A nanobody against a putative archaeal zinc protease domain

The target was a putative ATP-dependent zinc protease domain-containing protein from Candidatus Woesearchaeota, possibly just one domain of it. The binder was a 114-residue nanobody.

Target sequence: MQIFNNFPTLYDKKRADIMKHTVIGLVENVKICRRTYKARIDTGAKRCSIDKTIARKLGLGPIIKTAKVKSVHGESERPVVKTTVTIKNRTFNATFNLADRKEMSYPVLIGRNVLKHGFLIDTMKQ

Starting nanobody: QVQLVETGGGLVQPGGSLRLSCTASGFTFGNSIMTWYRQAPGKQRELVAVIWLKDGYSNYTDSVRGRFTISRDNTKNMVYLQMNSLKPEDTAVYYCNVNGNKSWGQGTQVTVSS

Co-folded model of the target and the binder:
């Protein structure tokens, strides 16, 4: 029987802690209800957001509450749903506010309610 | 100033139907999100259904999904709640509101007798 003593160094422990995190860019493909969408990764947003037309097509619901969202135009209240989202092969049951995102660059936004679960953002990745 | 008037409540037996109406004024109707809420005695006001007035997209809480339908008529500044298959737990005062407004109308009482 072969026995190896594994004594991780300080560098090994720091690397192991970083490797518990998933590295993502500023834009990622995400899967919601077996469909793939481009999503903006936004550390400034408390909650994920999804375009309401896509939410309709996917049958997202029920609504569970409304939540206040601050923007450059002031506060608004948006309906909130729960759905699963997969990003980099990790799946979360997360809340999304519903918004009109037709004119936005991306139909989905990933906010801190997902990002807090072990993601590191590499701003050089797109 | 936002004004909200709810009508159409009443007494109905379980399994019955009612259609609530909401007249809303004092804001730009067609770009707003309208919501129905309800409040049973001794309970907090709870969300029921939402509608974007611009395109009619709607969604519901789980307790009413499949039984209630929210709709609007932008030409009349009206929002409706069609309530089918009513249950005793639907008994409440029903309120409509526009997103962001903190004032409430008087509501309309719905009573489903068991």
């Amino acid at each position: 029987m072969q026995i190896f003593n594994n004594f991780p160094t300080l560098y090994d422990k720091k690397r192991a802690d970083i490797m518990k995190h998933t590295v993502i860019g500023l834009v990622e493909n995400v899967k919601i209800c077996r469909r793939t969408y481009k999503a903006r990764i936004d550390t400034g947003a408390k909650r994920c957001s999804i375009d309401k037309t896509i939410a309709r097509k996917l049958g997202l619901g029920p609504i569970i509450k409304t939540a206040k969202v601050k923007s450059v135009h002031g506060e608004s209240e948006r309906p909130v749903v729960k759905t699963t989202v997969t990003i980099k092969n990790r799946t979360f049951n997360a809340t999304f506010n519903l918004a009109d995102r037709k004119e936005m660059s991306y139909p989905v936004l990933i906010g801190r309610n997902v990002l807090k679960h072990g993601f590191l953002i590499d701003t050089m990745k797109q | 100033q936002v004004q909200l008037v709810e009508t159409g409540g009443g007494l109905v037996q379980p399994g019955g139907s009612l259609r609530l109406s909401c007249t809303a004024s004092g804001f730009t109707f067609g770009n707003s999100i309208m919501t129905w809420y309800r409040q049973a005695p001794g309970k907090q006001r709870e969300l029921v259904a939402v509608i974007w007035l611009k395109d009619g997209y709607s969604n519901y809480t789980d307790s009413v999904r499949g039984r209630f339908t929210i709709s609007r008529d932008n030409t009349k500044n009206m929002v409706y709640l069609q309530m089918n298959s009513l249950k005793p737990e639907d008994t409440a005062v029903y309120y409509c509101n526009v997103n962001g407004n903190k004032s409430w109308g008087q509501g309309t009482q719905v009573t489903v007798s068991s």

The target's site spanned a helix (K52, T53, A55, R56), a loop (L60 to I63) and strand residues (I64 to T66, E77 to P79, V81, L98). The nanobody, numbered sequentially rather than by an antibody scheme, met it with CDR2, nearby framework and a little of CDR3. Every structure and outcome here was computed by modelling, and none was measured. Each mutant was built on the running best and compared with it.

1. Predicted affinity following D55Q turned out far lower. The binder's D55, in CDR2, had formed a salt bridge with target K52, and the mutant had no reliable pose. Glutamine can hydrogen-bond but carries no charge, so losing the attraction to lysine was the likely cost.

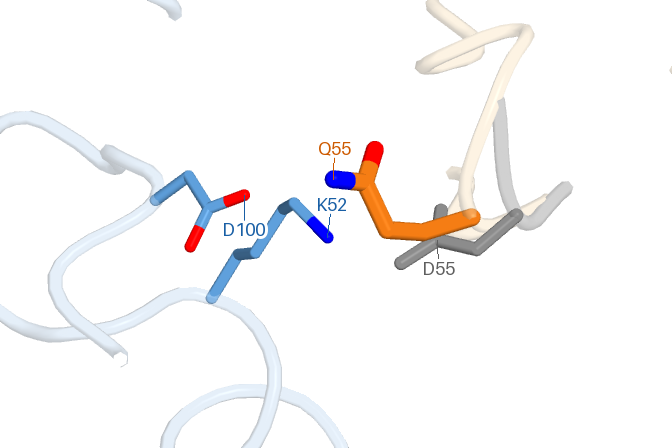
D55Q laid onto the earlier pose near target K52 and D100, with the old side chain gray, the new one orange and target residues blue. These views use one predicted model apiece and draw its polar contacts as dashes; the text goes by what most predictions agree on, which may be fewer bonds.

2. With W52R, the binder was predicted to bind far more weakly than the running best. This CDR2 tryptophan had rested against target K52, P79 and L98, whereas arginine gave no dependable model of the complex. A positive charge probably suited neither the nonpolar patch nor the lysine beside it.

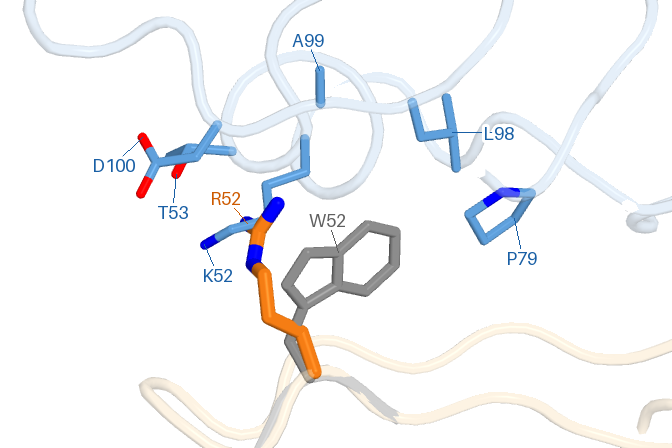
W52R laid onto the earlier pose, near target K52, P79 and L98.

3. The binder carrying N59S+G100S underperformed the running best in modelled binding. In CDR2, serine kept the asparagine's contact with target I63 but lost its hydrogen bond to the target L60 backbone. The binder's framework R65 also let go of target G59 and G61. In CDR3, S100 hydrogen-bonded to target E77, which glycine had only grazed, and binder I33 gained contact there too. Those gains apparently fell short, though neither replacement was tested alone.

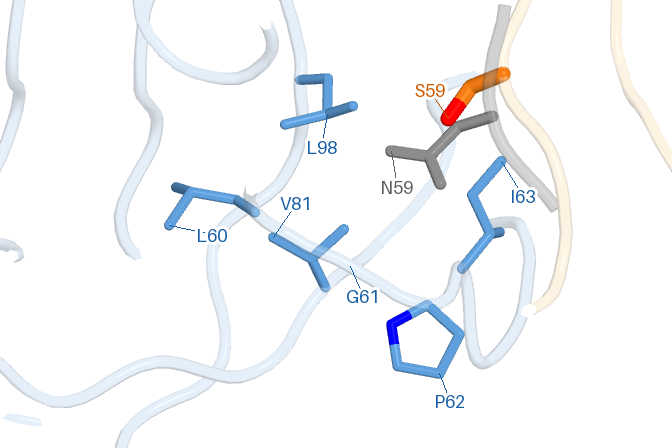
N59S beside the target's L60 to I63 loop.

4. After Y57K, predicted affinity was far lower. The CDR2 tyrosine had lain against target K52, R56 and L98, and the lysine mutant could not be placed with confidence. Putting a positive charge between two others plausibly caused repulsion.

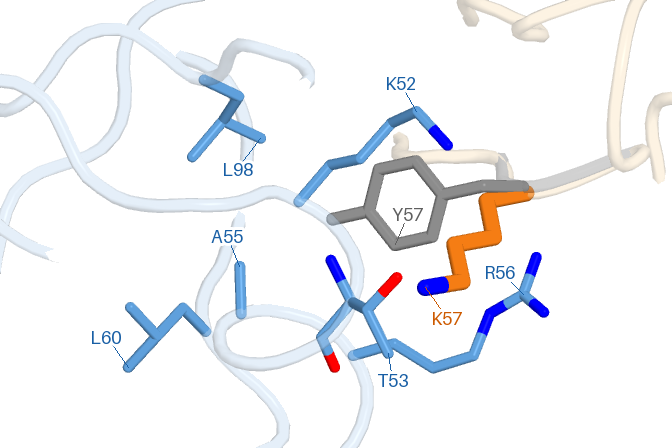
Y57K laid onto the earlier pose, near target K52, R56 and L98.

5. D55H+Y57S was expected to bind far more weakly than the running best. No trustworthy pose emerged. The pair removed both the acid facing target K52 and the ring covering target K52, R56 and L98, and either loss might have been enough.

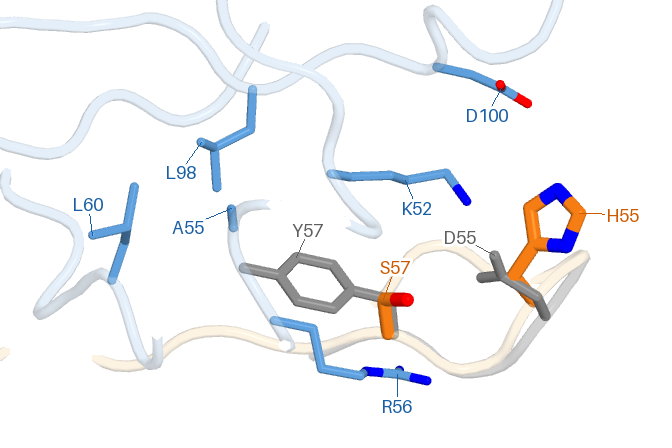
D55H+Y57S laid onto the earlier pose, near target K52, R56 and L98.

6. Carrying N99H, the binder fell short of the running best in predicted binding. The CDR3 asparagine had touched target E77 and hydrogen-bonded to its backbone. Histidine left the pose uncertain, perhaps because its larger ring fitted poorly against that strand.

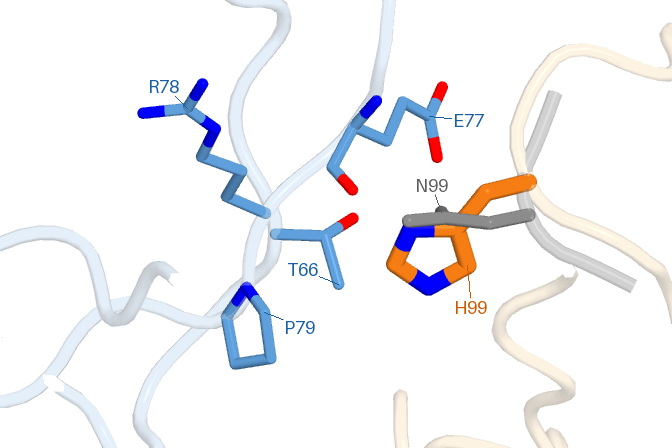
N99H near target E77, R78 and P79.

7. Computed affinity following Y57F came out lower. Phenylalanine still lay against target K52 and R56 but no longer reached target L98, and binder R65 lost its hydrogen bonds to the target G59 and G61 backbone. Removing the hydroxyl may have shifted how the ring sat, with nothing gained in return.

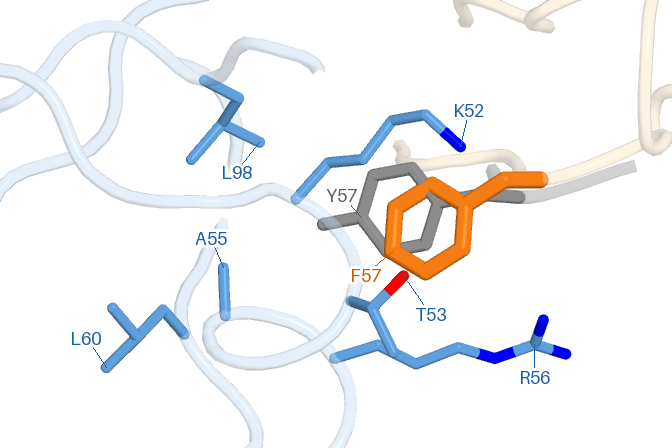
Y57F near target K52, R56 and L98.

8. With S58H, the binder was predicted to bind more weakly than the running best. The CDR2 serine had only brushed target R56, yet histidine gave no reliable pose. So faint a contact did not explain the drop.

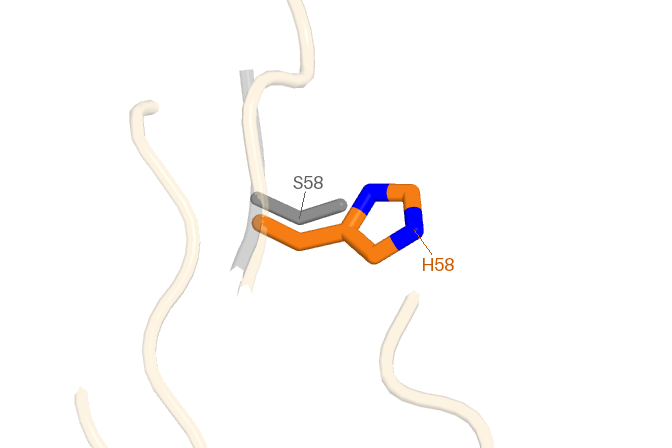
S58H, with no target residue close enough to be drawn.

9. The binder carrying K54S outperformed the running best in predicted binding. The CDR2 lysine had made no steady target contact, and serine only skimmed target K52. However, neighbouring binder D55 now formed a salt bridge with target R56 as well as K52. Removing a positive charge near this basic helix probably helped. Binder R65 lost its hydrogen bonds to target G59 and G61, suggesting that they were dispensable. K54S was carried forward.

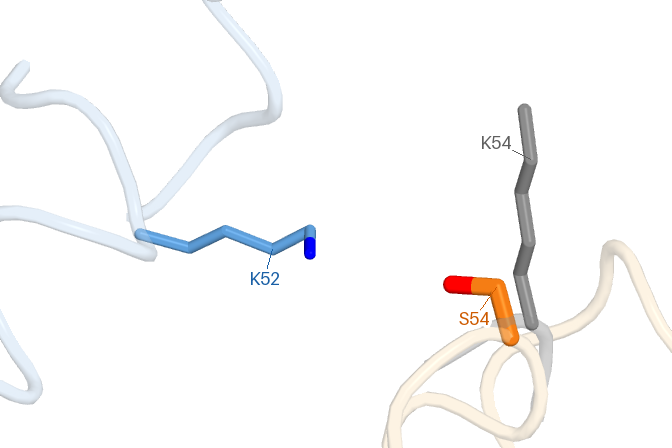
K54S near target K52.

10. Predicted affinity following W52Y+N59E+N99Y turned out far lower, and the complex had no convincing pose. The replacements altered the ring against target K52, P79 and L98, along with both asparagines that had bonded to the target backbone, at L60 and E77. Glutamate cannot normally donate a hydrogen bond as asparagine does, but the blame could not be assigned to one change.

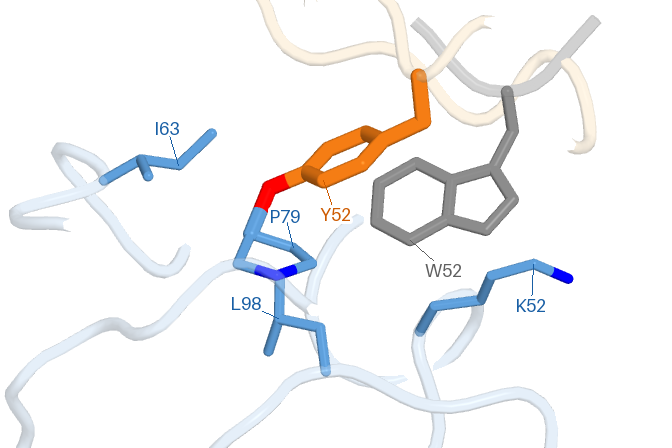
W52Y near target K52, I63, P79 and L98.

11. V50M+W52T+D55I was modelled to bind far more weakly than the running best. These CDR2 positions had supplied a valine against target I63 and P79, a ring against target K52, P79 and L98, and the salt bridges to target K52 and R56. No dependable pose remained, plausibly because ring and charge were both gone.

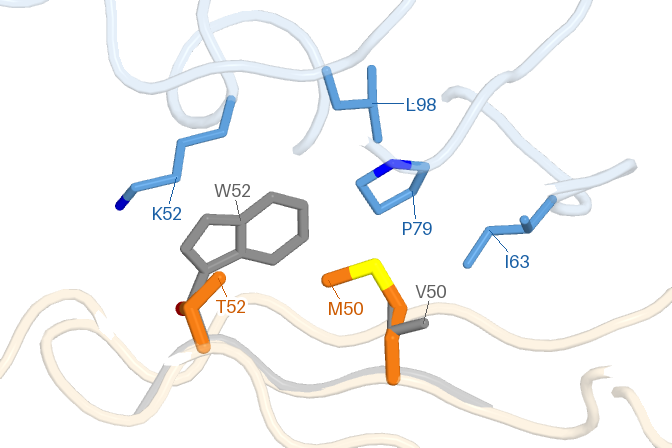
V50M+W52T laid onto the earlier pose, near target K52, I63, P79 and L98.

12. The binder carrying W52F+Y57L+N59W far outperformed the running best in predicted binding. F52 kept the old tryptophan's contacts with target K52, P79 and L98, while L57 held target K52 and R56 but gave up L98. W59 retained the asparagine's hydrogen bond to the target L60 backbone and its contact with I63, and also spread across target K52, A55, R56 and L98. Elsewhere, the binder's S58 backbone bonded to target R56 and its T61 met target I63, while its L47 left target T66 and its D55 lost the bridge to R56. The smaller residues at 52 and 57 may have made room for an indole that could both fill the patch and donate a hydrogen bond. No replacement was isolated, and all three were carried forward.

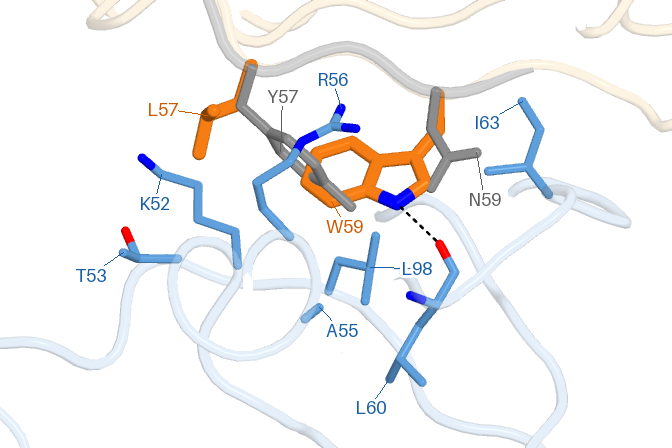
N59W+Y57L near target K52, A55, R56, L60, I63 and L98.

13. After V50I+S54D+L57Q, computed affinity was far lower, with no credible pose. Binder V50 had sat against target I63 and P79, S54 had skimmed target K52, and L57 had covered target K52 and R56. Crowding at 50 or added polarity at 57 could have been responsible. An extra acid near the basic helix did not rescue the combination.

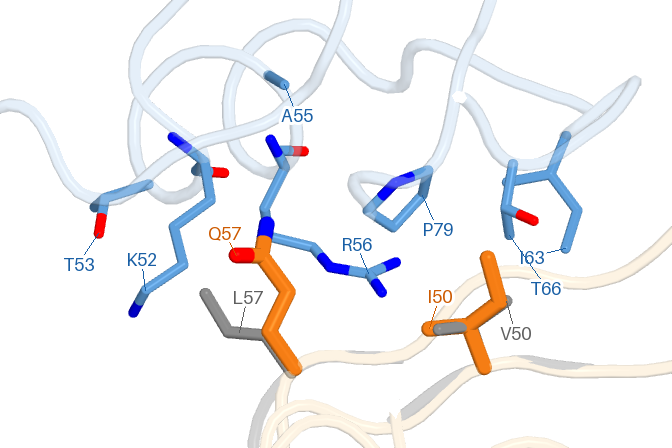
V50I+L57Q laid onto the earlier pose, near target K52, R56, I63 and P79.

14. With I33A+L57T+S58W, the binder was expected to bind far more weakly than the running best. Its placement became uncertain. The replacements trimmed a CDR1 residue that had grazed target E77 and P79, shortened the side chain against target K52 and R56, and added bulk where the binder's backbone had bonded to R56. Their effects could not be separated.

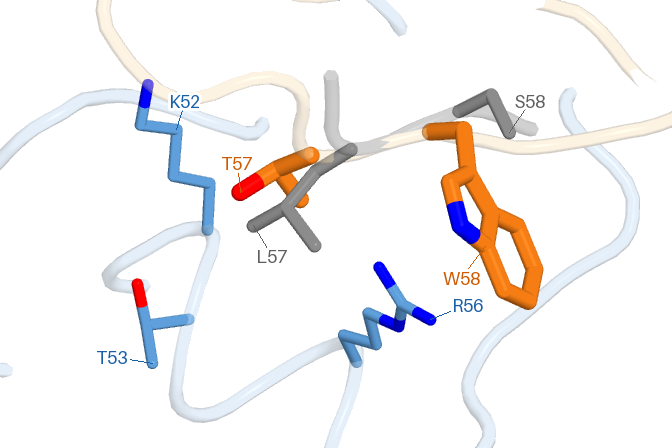
L57T+S58W near target K52, T53 and R56.

15. Carrying S54Y+L57H+W59M, the binder fell far behind the running best in predicted binding and had no reliable pose. Tyrosine added bulk near target K52, and histidine replaced the leucine against target K52 and R56. Methionine lacked the tryptophan's broad face and its donor for the target L60 backbone, a likely but unproven contributor.

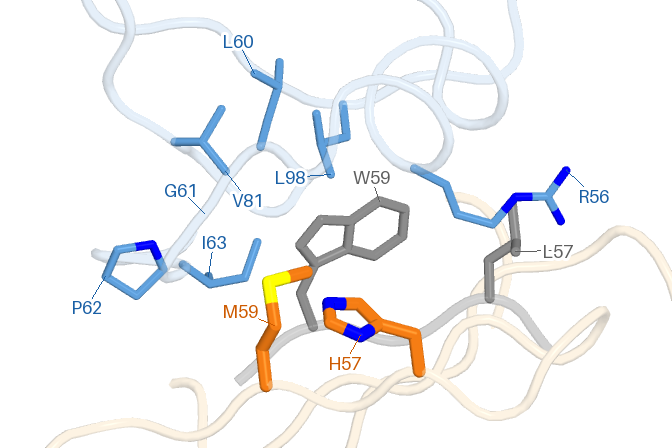
W59M+L57H near target R56, L60, I63 and L98.

16. Predicted affinity following T28S was essentially unchanged. Neither threonine nor serine at this CDR1 position touched the target steadily, so losing a methyl group probably mattered little. The running best kept T28.

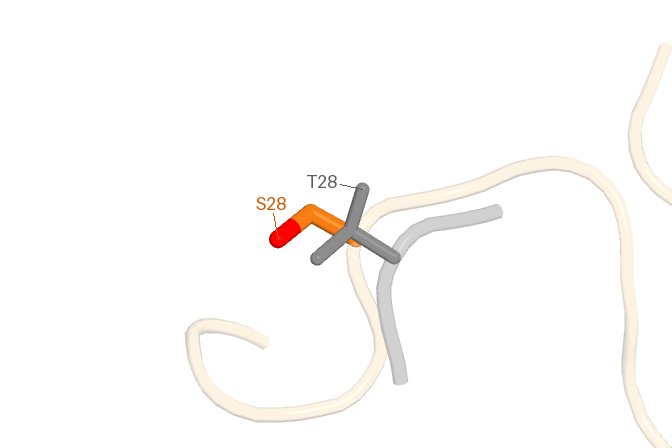
T28S, with no target residue close enough to be drawn.

17. With F29W+G30S, the binder was predicted to bind more strongly than the running best, and both replacements were kept. Neither CDR1 position contacted the target steadily, before or after. Nearby binder I33, however, settled against target E77 and P79, hinting at a reshaped loop. Meanwhile, binder T61 left target I63, binder R65 left target P62, and binder N99 lost its hydrogen bond to the target E77 backbone. The benefit seemed indirect and could not be credited to either replacement alone.

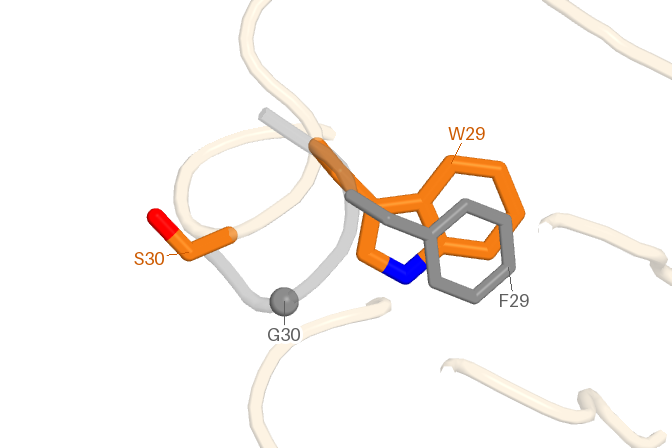
F29W+G30S, with no target residue close enough to be drawn.

The best design overall carried F29W+G30S+W52F+K54S+Y57L+N59W. It had a confidently modelled interface and was predicted to bind far better than the starting nanobody.

Final nanobody: QVQLVETGGGLVQPGGSLRLSCTASGFTWSNSIMTWYRQAPGKQRELVAVIFLSDGLSWYTDSVRGRFTISRDNTKNMVYLQMNSLKPEDTAVYYCNVNGNKSWGQGTQVTVSS

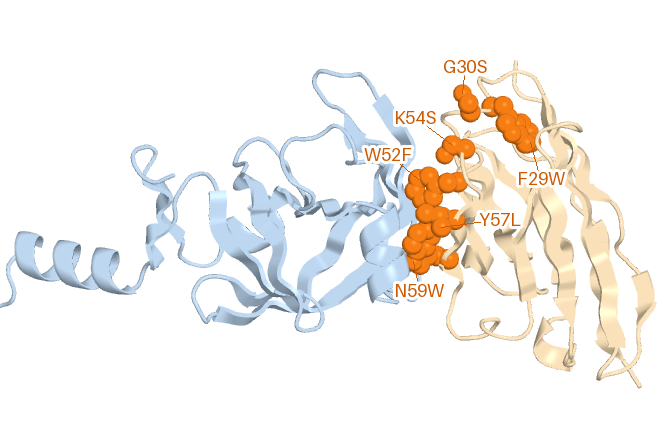
The final complex, with the target pale blue, the binder pale orange and side chains that differ from the start as orange spheres.

For this target, the predictions favored a largely nonpolar CDR2 face with one well-placed acid, binder D55, paired with target K52. They preferred an aromatic ring at binder position 52, against target P79 and L98, and tryptophan at 59, spanning the target's helix and I63 while bonding to its L60 backbone. Leucine at 57 suited that arrangement, although F52, L57 and W59 were only supported as a set.

Around this core, the binder's L47 and V50 covered target I63, its I33 lay against target T66 and E77 to P79, and its D62 touched target P62. The backbones of binder S58 and Y60 hydrogen-bonded to target R56 and I63. Small serines at 54 and 58 were favored.

The predictions argued against positive charge at binder positions 52, 54 and 57, and against removing the acid at 55. Larger residues at 58 or 99 also fared poorly, as did polar replacements at 57, though much of that evidence came from combined changes.